# Mutating a minibinder against a putative restriction endonuclease domain

The starting design was an 89-residue helical minibinder, modelled against a putative restriction endonuclease domain-containing protein. All structures and binding effects described here were inferred by computation, not observed in experiments.

Target sequence: MTTTTKQRITTAEELMDMPGDGHRYELVRGELRKMAPAGSEHGEVASDINASLNLYVKANGLGRTYAAETGFFLGTDPDHVRAPDVAFVRRERTEAIGRPDGYWPEAPDLAIEVISPNDRYTEVDEKVADWLAAGTRMVVVVNPRNKTVKVHRSPTDVATLTIADILDGSDVVPGWQMPITDIFAN

Starting binder: MSPPERLLERFRRKVRELREMYEEAIEESRRSPASPGEREAEFRKAAARLRAKLLIQYYRAVFLLRPYGEPILERAEAVFRDLQALLRQ

The binder met the target through its second helix. Binder residues Arg49, Lys53 and Gln57 engaged Asp17 and Glu13 on a target helix, while Ile56 lay against Ala12, Glu13, Met16 and Tyr103. The binder's Arg51, Ala52, Leu55 and Tyr59 followed the target loop from Pro100 to Pro105, and its Arg60, Phe63 and Leu64 gathered around target Thr76.

Each candidate was made from, and compared with, the best design so far, called the incumbent.

## R60V

The R60V candidate scored far below the starting design and was discarded. Arg60 had formed salt bridges with target Glu13 and Asp79 and a hydrogen bond to Thr76. Short, uncharged valine can supply none of these, which may explain why no reliable complex was predicted.

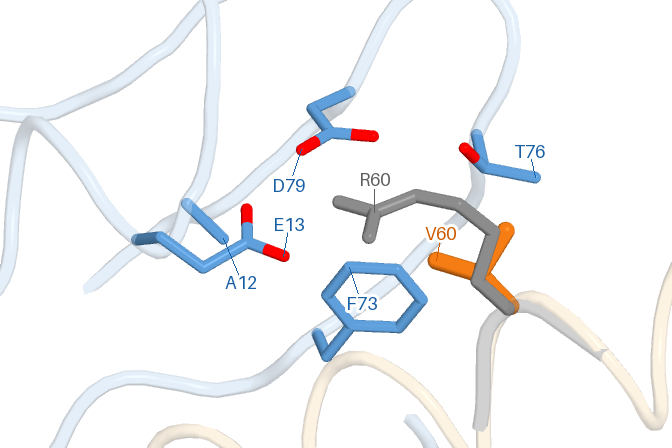
R60V laid onto the earlier pose, with the old side chain in gray, the new in orange, and target residues including Glu13, Thr76 and Asp79 in blue. In every panel, a dashed line is a polar contact in that particular model; the discussion ignores those that don't recur across predictions.

## I56F and F63R

Together, I56F and F63R were predicted to be deleterious. Ile56 had fitted between the target helix and Tyr103, and Phe63 had covered target Gly75 and Thr76. The candidate's placement was uncertain, so crowding at position 56 and loss of the ring at 63 were only possible causes.

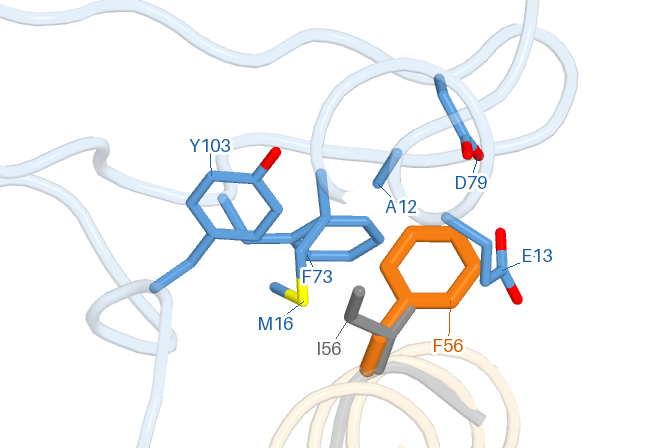
I56F superimposed on the earlier pose, near target Ala12, Glu13, Met16 and Tyr103.

## A48K

A48K scored above the incumbent and was carried forward. Alanine had only grazed target Asp101, whereas the longer lysine lay against it. Extra reach and a positive charge beside an acidic residue probably both helped.

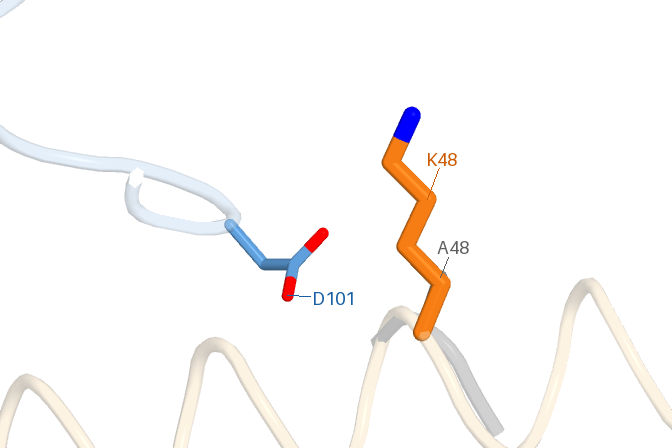
A48K beside target Asp101.

## A52L and L55Y

Combining A52L with L55Y gave a candidate that scored far below the incumbent. Ala52 had sat between target Met16 and Asp101, and Leu55 against Pro100 and Asp101. No dependable binding mode emerged, perhaps because one or both larger side chains lacked room beside the loop.

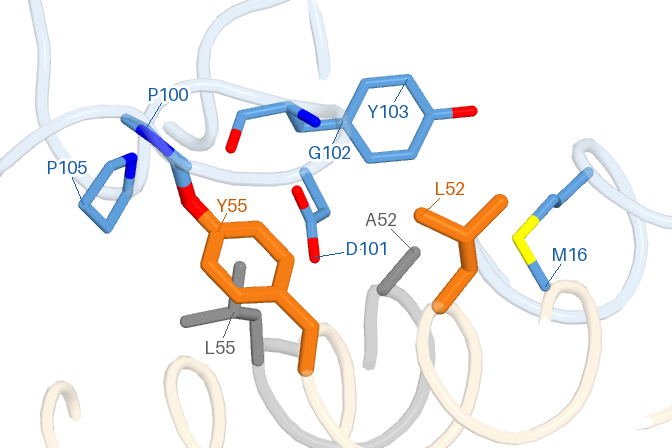
A52L and L55Y with target Met16, Pro100, Asp101 and Tyr103.

## R49M and L55E

The pair R49M and L55E was predicted to be strongly beneficial, and this candidate became the incumbent. Position 49 traded a salt bridge with target Asp17 for packing against Met16. Glu55 kept leucine's contacts with target Pro100 and Asp101 and added hydrogen bonds to the backbone of Asp101 and Gly102. A carboxylate suits exposed backbone NH groups, and this plausibly outweighed repulsion from Asp101, although the two mutations were not separated here.

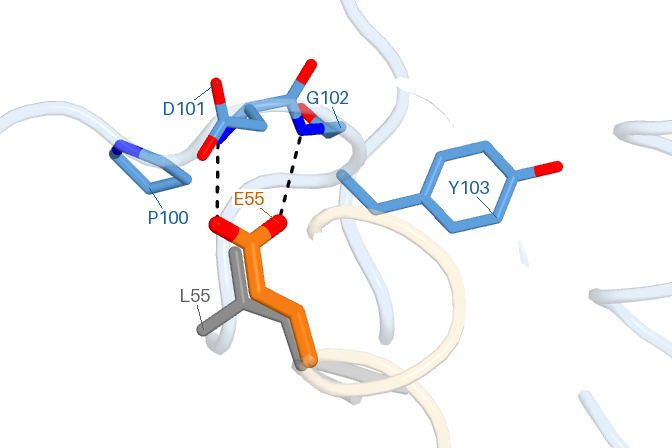
L55E at target Pro100, Asp101, Gly102 and Tyr103.

## E55I and R60K

With E55I and R60K, the design scored far below the incumbent. Ile55 touched target Pro105 but could not keep the backbone hydrogen bonds. Lys60 preserved both salt bridges yet lost the hydrogen bond to target Thr76. Other contacts shifted too: binder Ile56 left target Ala12 and Glu13 for Phe73, and binder Arg10 paired with target Asp77. Either mutation could have been responsible.

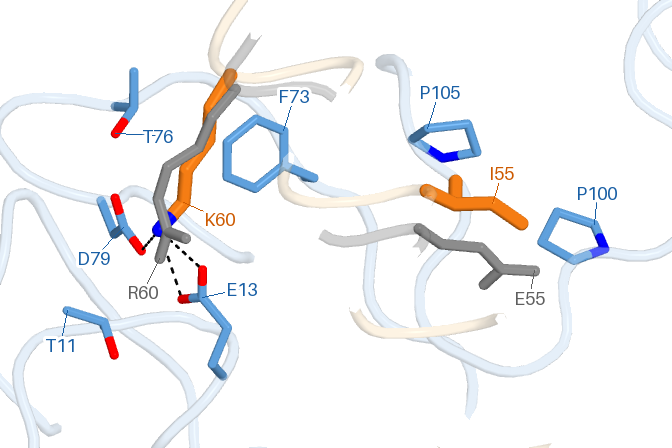
E55I and R60K with target Glu13, Thr76, Asp79, Pro100 and Pro105.

## M49Q and E55F

M49Q with E55F was predicted to be strongly deleterious, and the binder could not be placed reliably. Glutamine offers target Met16 a more polar partner than methionine, and phenylalanine cannot reproduce the hydrogen bonds from Glu55 to the target loop. Both changes may have mattered.

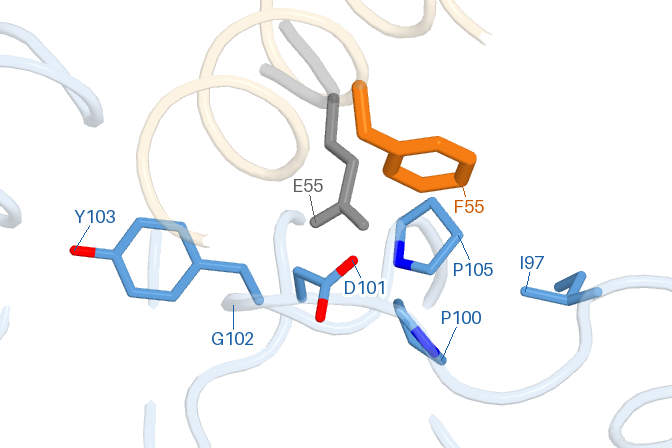
E55F near target Pro100, Asp101, Gly102 and Pro105.

## R60H

On its own, R60H scored far below the incumbent. Histidine hydrogen-bonded to target Thr76 and Asp79 but formed neither of arginine's salt bridges, and binder Tyr59 lost its packing against target Tyr103 and Trp104. Hydrogen bonding alone therefore seemed insufficient at this acidic site, where arginine also provided length and charge.

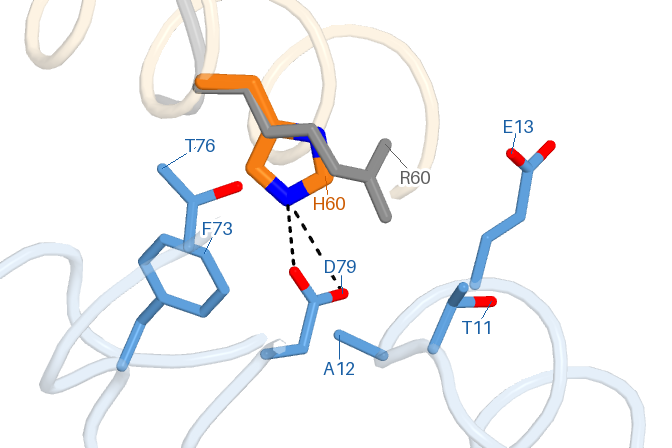
R60H among target Glu13, Phe73, Thr76 and Asp79.

## R51L and Q57M

The prediction for R51L plus Q57M was strongly deleterious. Arg51 had formed a salt bridge with target Asp101, and Gln57 a hydrogen bond to target Glu13. The nonpolar replacements removed the groups needed for both, a likely reason that no convincing complex appeared.

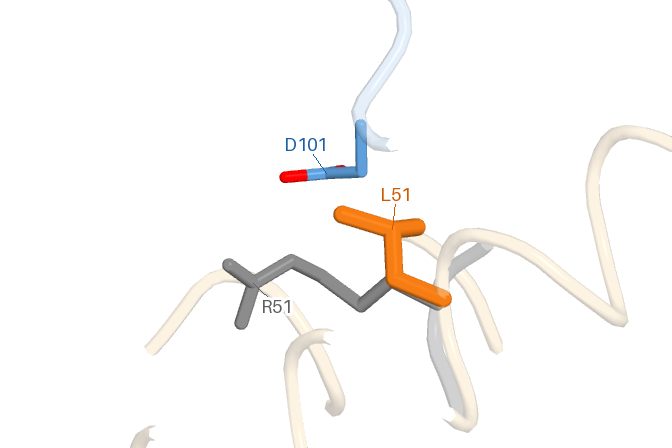
R51L laid onto the earlier pose beside target Asp101.

## M49F

The single mutation M49F scored far below the incumbent. Flexible Met49 had rested against target Met16, where a rigid ring might fit poorly. With the candidate's position unresolved, this remained a conjecture.

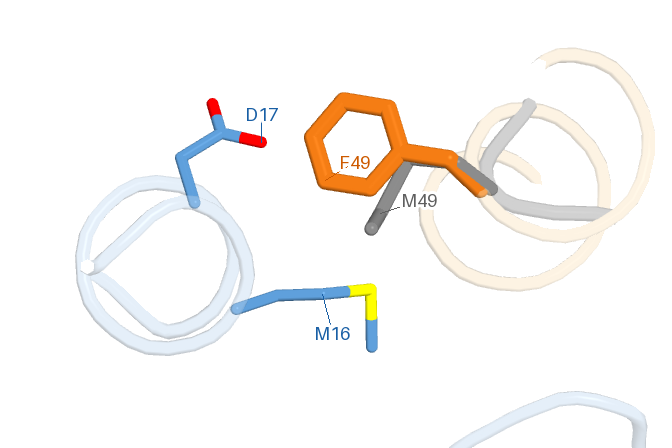
M49F overlaid on the earlier pose, with target Met16 and Asp17.

## E55Q

E55Q was predicted to be strongly deleterious and yielded no trustworthy placement. Glutamine is nearly the size of glutamate and avoids repulsion from target Asp101, but its neutral amide is a weaker hydrogen-bond acceptor. The comparison suggested that the loop backbone favored the carboxylate itself.

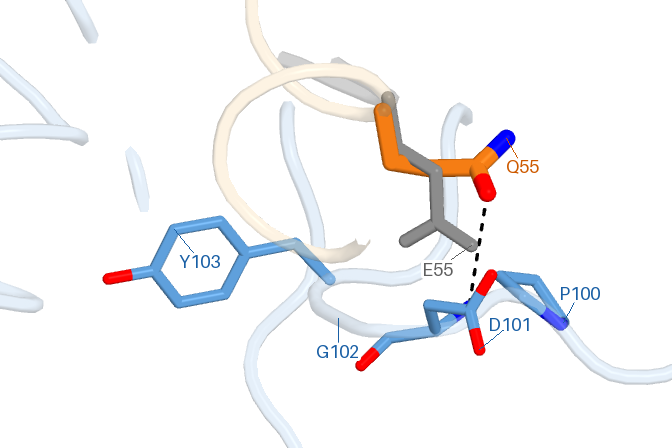
E55Q beside target Pro100, Asp101, Gly102 and Tyr103.

## M49R and A52G

The candidate carrying M49R and A52G scored above the incumbent and replaced it. Restoring Arg49 recovered the salt bridge with target Asp17. Gly52 only brushed target Met16, Asp101 and Gly102, while binder Lys48 gained a hydrogen bond to the Asp101 backbone. Removing a methyl group may have let the loop settle, but neither mutation could be credited alone.

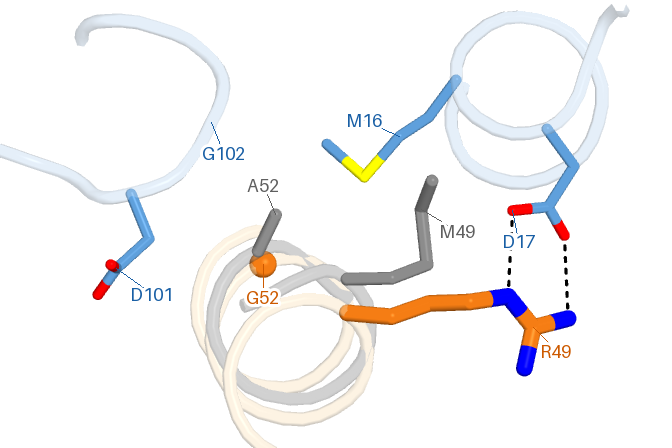
M49R and A52G with target Met16, Asp17, Asp101 and Gly102.

## R6Q and F63Y

R6Q and F63Y together scored below the incumbent. Position 6, on the binder's first helix, had no persistent target contact before or after, and Tyr63 covered target Gly75 and Thr76 as phenylalanine had. The contacts did not explain the decline.

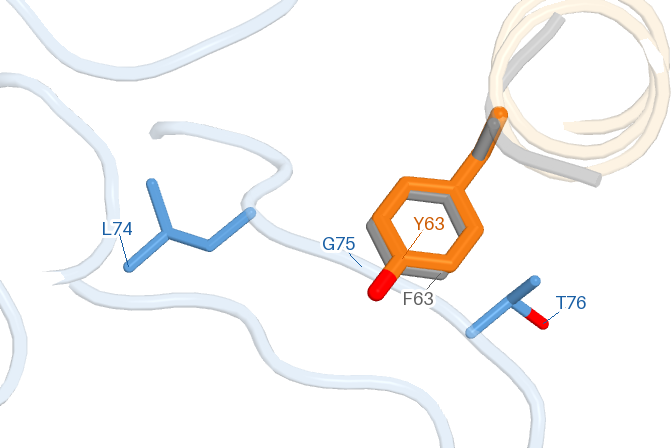
F63Y beside target Leu74, Gly75 and Thr76.

## K45R and P71A

Introducing K45R and P71A was predicted to be deleterious. Neither position touched the target consistently in either design, yet binder Lys48 lost its hydrogen bond and salt bridge to target Asp101. An indirect effect was plausible, since residue 45 lies about one helical turn from Lys48, although replacing Pro71 in the third helix could also have contributed.

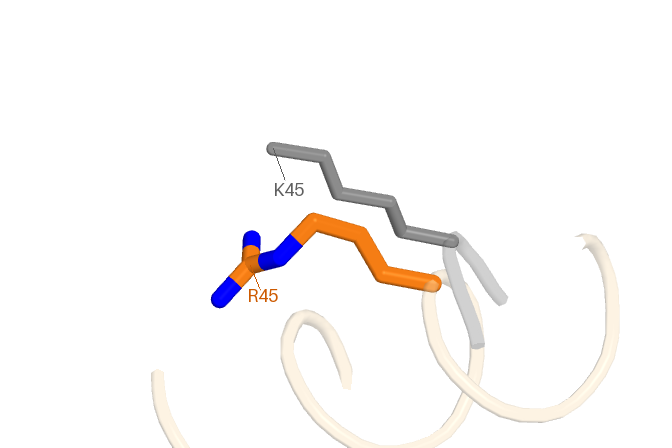
K45R, with no target residue close enough to be drawn.

## I26R and F63Y

The I26R and F63Y candidate scored below the incumbent. Residue 26 made no lasting target contact in either form, and the ring at 63 stayed against target Gly75 and Thr76. Again, the contacts offered no clear cause.

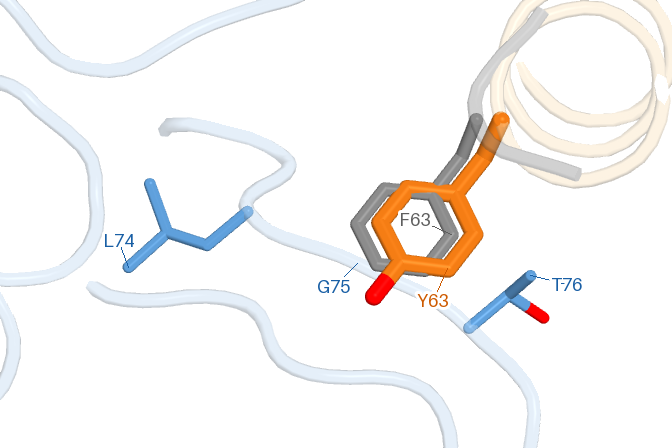
F63Y with target Leu74, Gly75 and Thr76.

## K14R and F63Y

Pairing K14R with F63Y was predicted to be strongly deleterious. Tyr63 kept the same neighbors, but Arg14 reached from the first helix to form a new salt bridge with target Glu13, while binder Arg60 lost its own. The two arginines may have competed for one carboxylate.

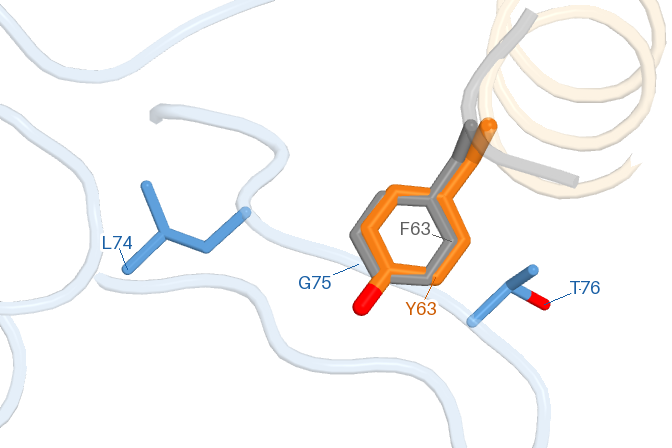
F63Y near target Leu74, Gly75 and Thr76.

## F63Y

F63Y alone scored far below the incumbent, so the preceding decline did not require competition between arginines. Packing against target Gly75 and Thr76 persisted. The added hydroxyl may have been costly to shield from water, but the contacts explained neither the loss nor why it was milder alongside R6Q or I26R.

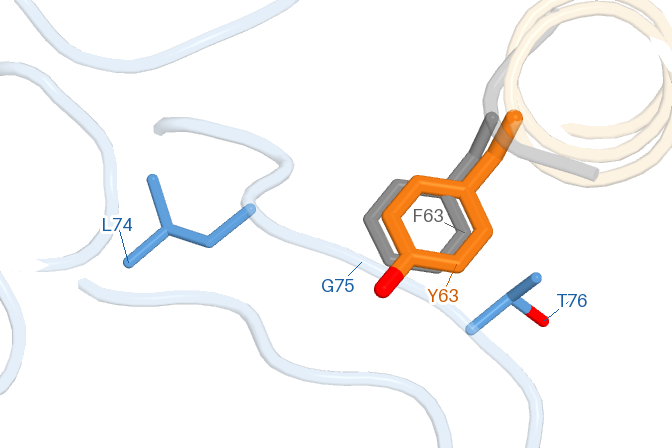
F63Y at the target segment Leu74, Gly75 and Thr76.

## What the target favors

The best design came from the M49R and A52G step. It differed from the start by A48K, A52G and L55E, scored far above it, and had a confidently predicted interface.

Final binder: MSPPERLLERFRRKVRELREMYEEAIEESRRSPASPGEREAEFRKAAKRLRGKLEIQYYRAVFLLRPYGEPILERAEAVFRDLQALLRQ

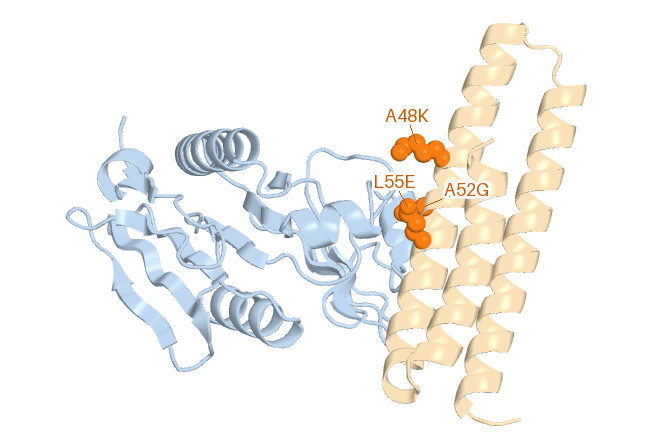
The whole final complex, with the target in pale blue, the binder in pale orange, and the A48K, A52G and L55E sites as orange spheres.

The predictions favored a helix presenting long, basic side chains to this acidic surface. Binder Lys48 and Arg51 paired with target Asp101, Arg49 and Lys53 with Asp17, Arg60 with Glu13 and Asp79, and Arg66 with Glu106. The notable exception was binder Glu55, which bonded to the target loop's backbone despite the nearby negative charge. Binder Gln57 added a hydrogen bond, while Ile56, Tyr59, Phe63 and Leu64 supplied the packing. Position 52 stayed small in every incumbent.

The predictions disfavored valine or histidine at binder position 60, glutamine at 55, phenylalanine at 49 and tyrosine at 63. Less directly, because the evidence came from paired mutations, they also argued against added bulk at 52 and 56 and against nonpolar residues at 51 and 57.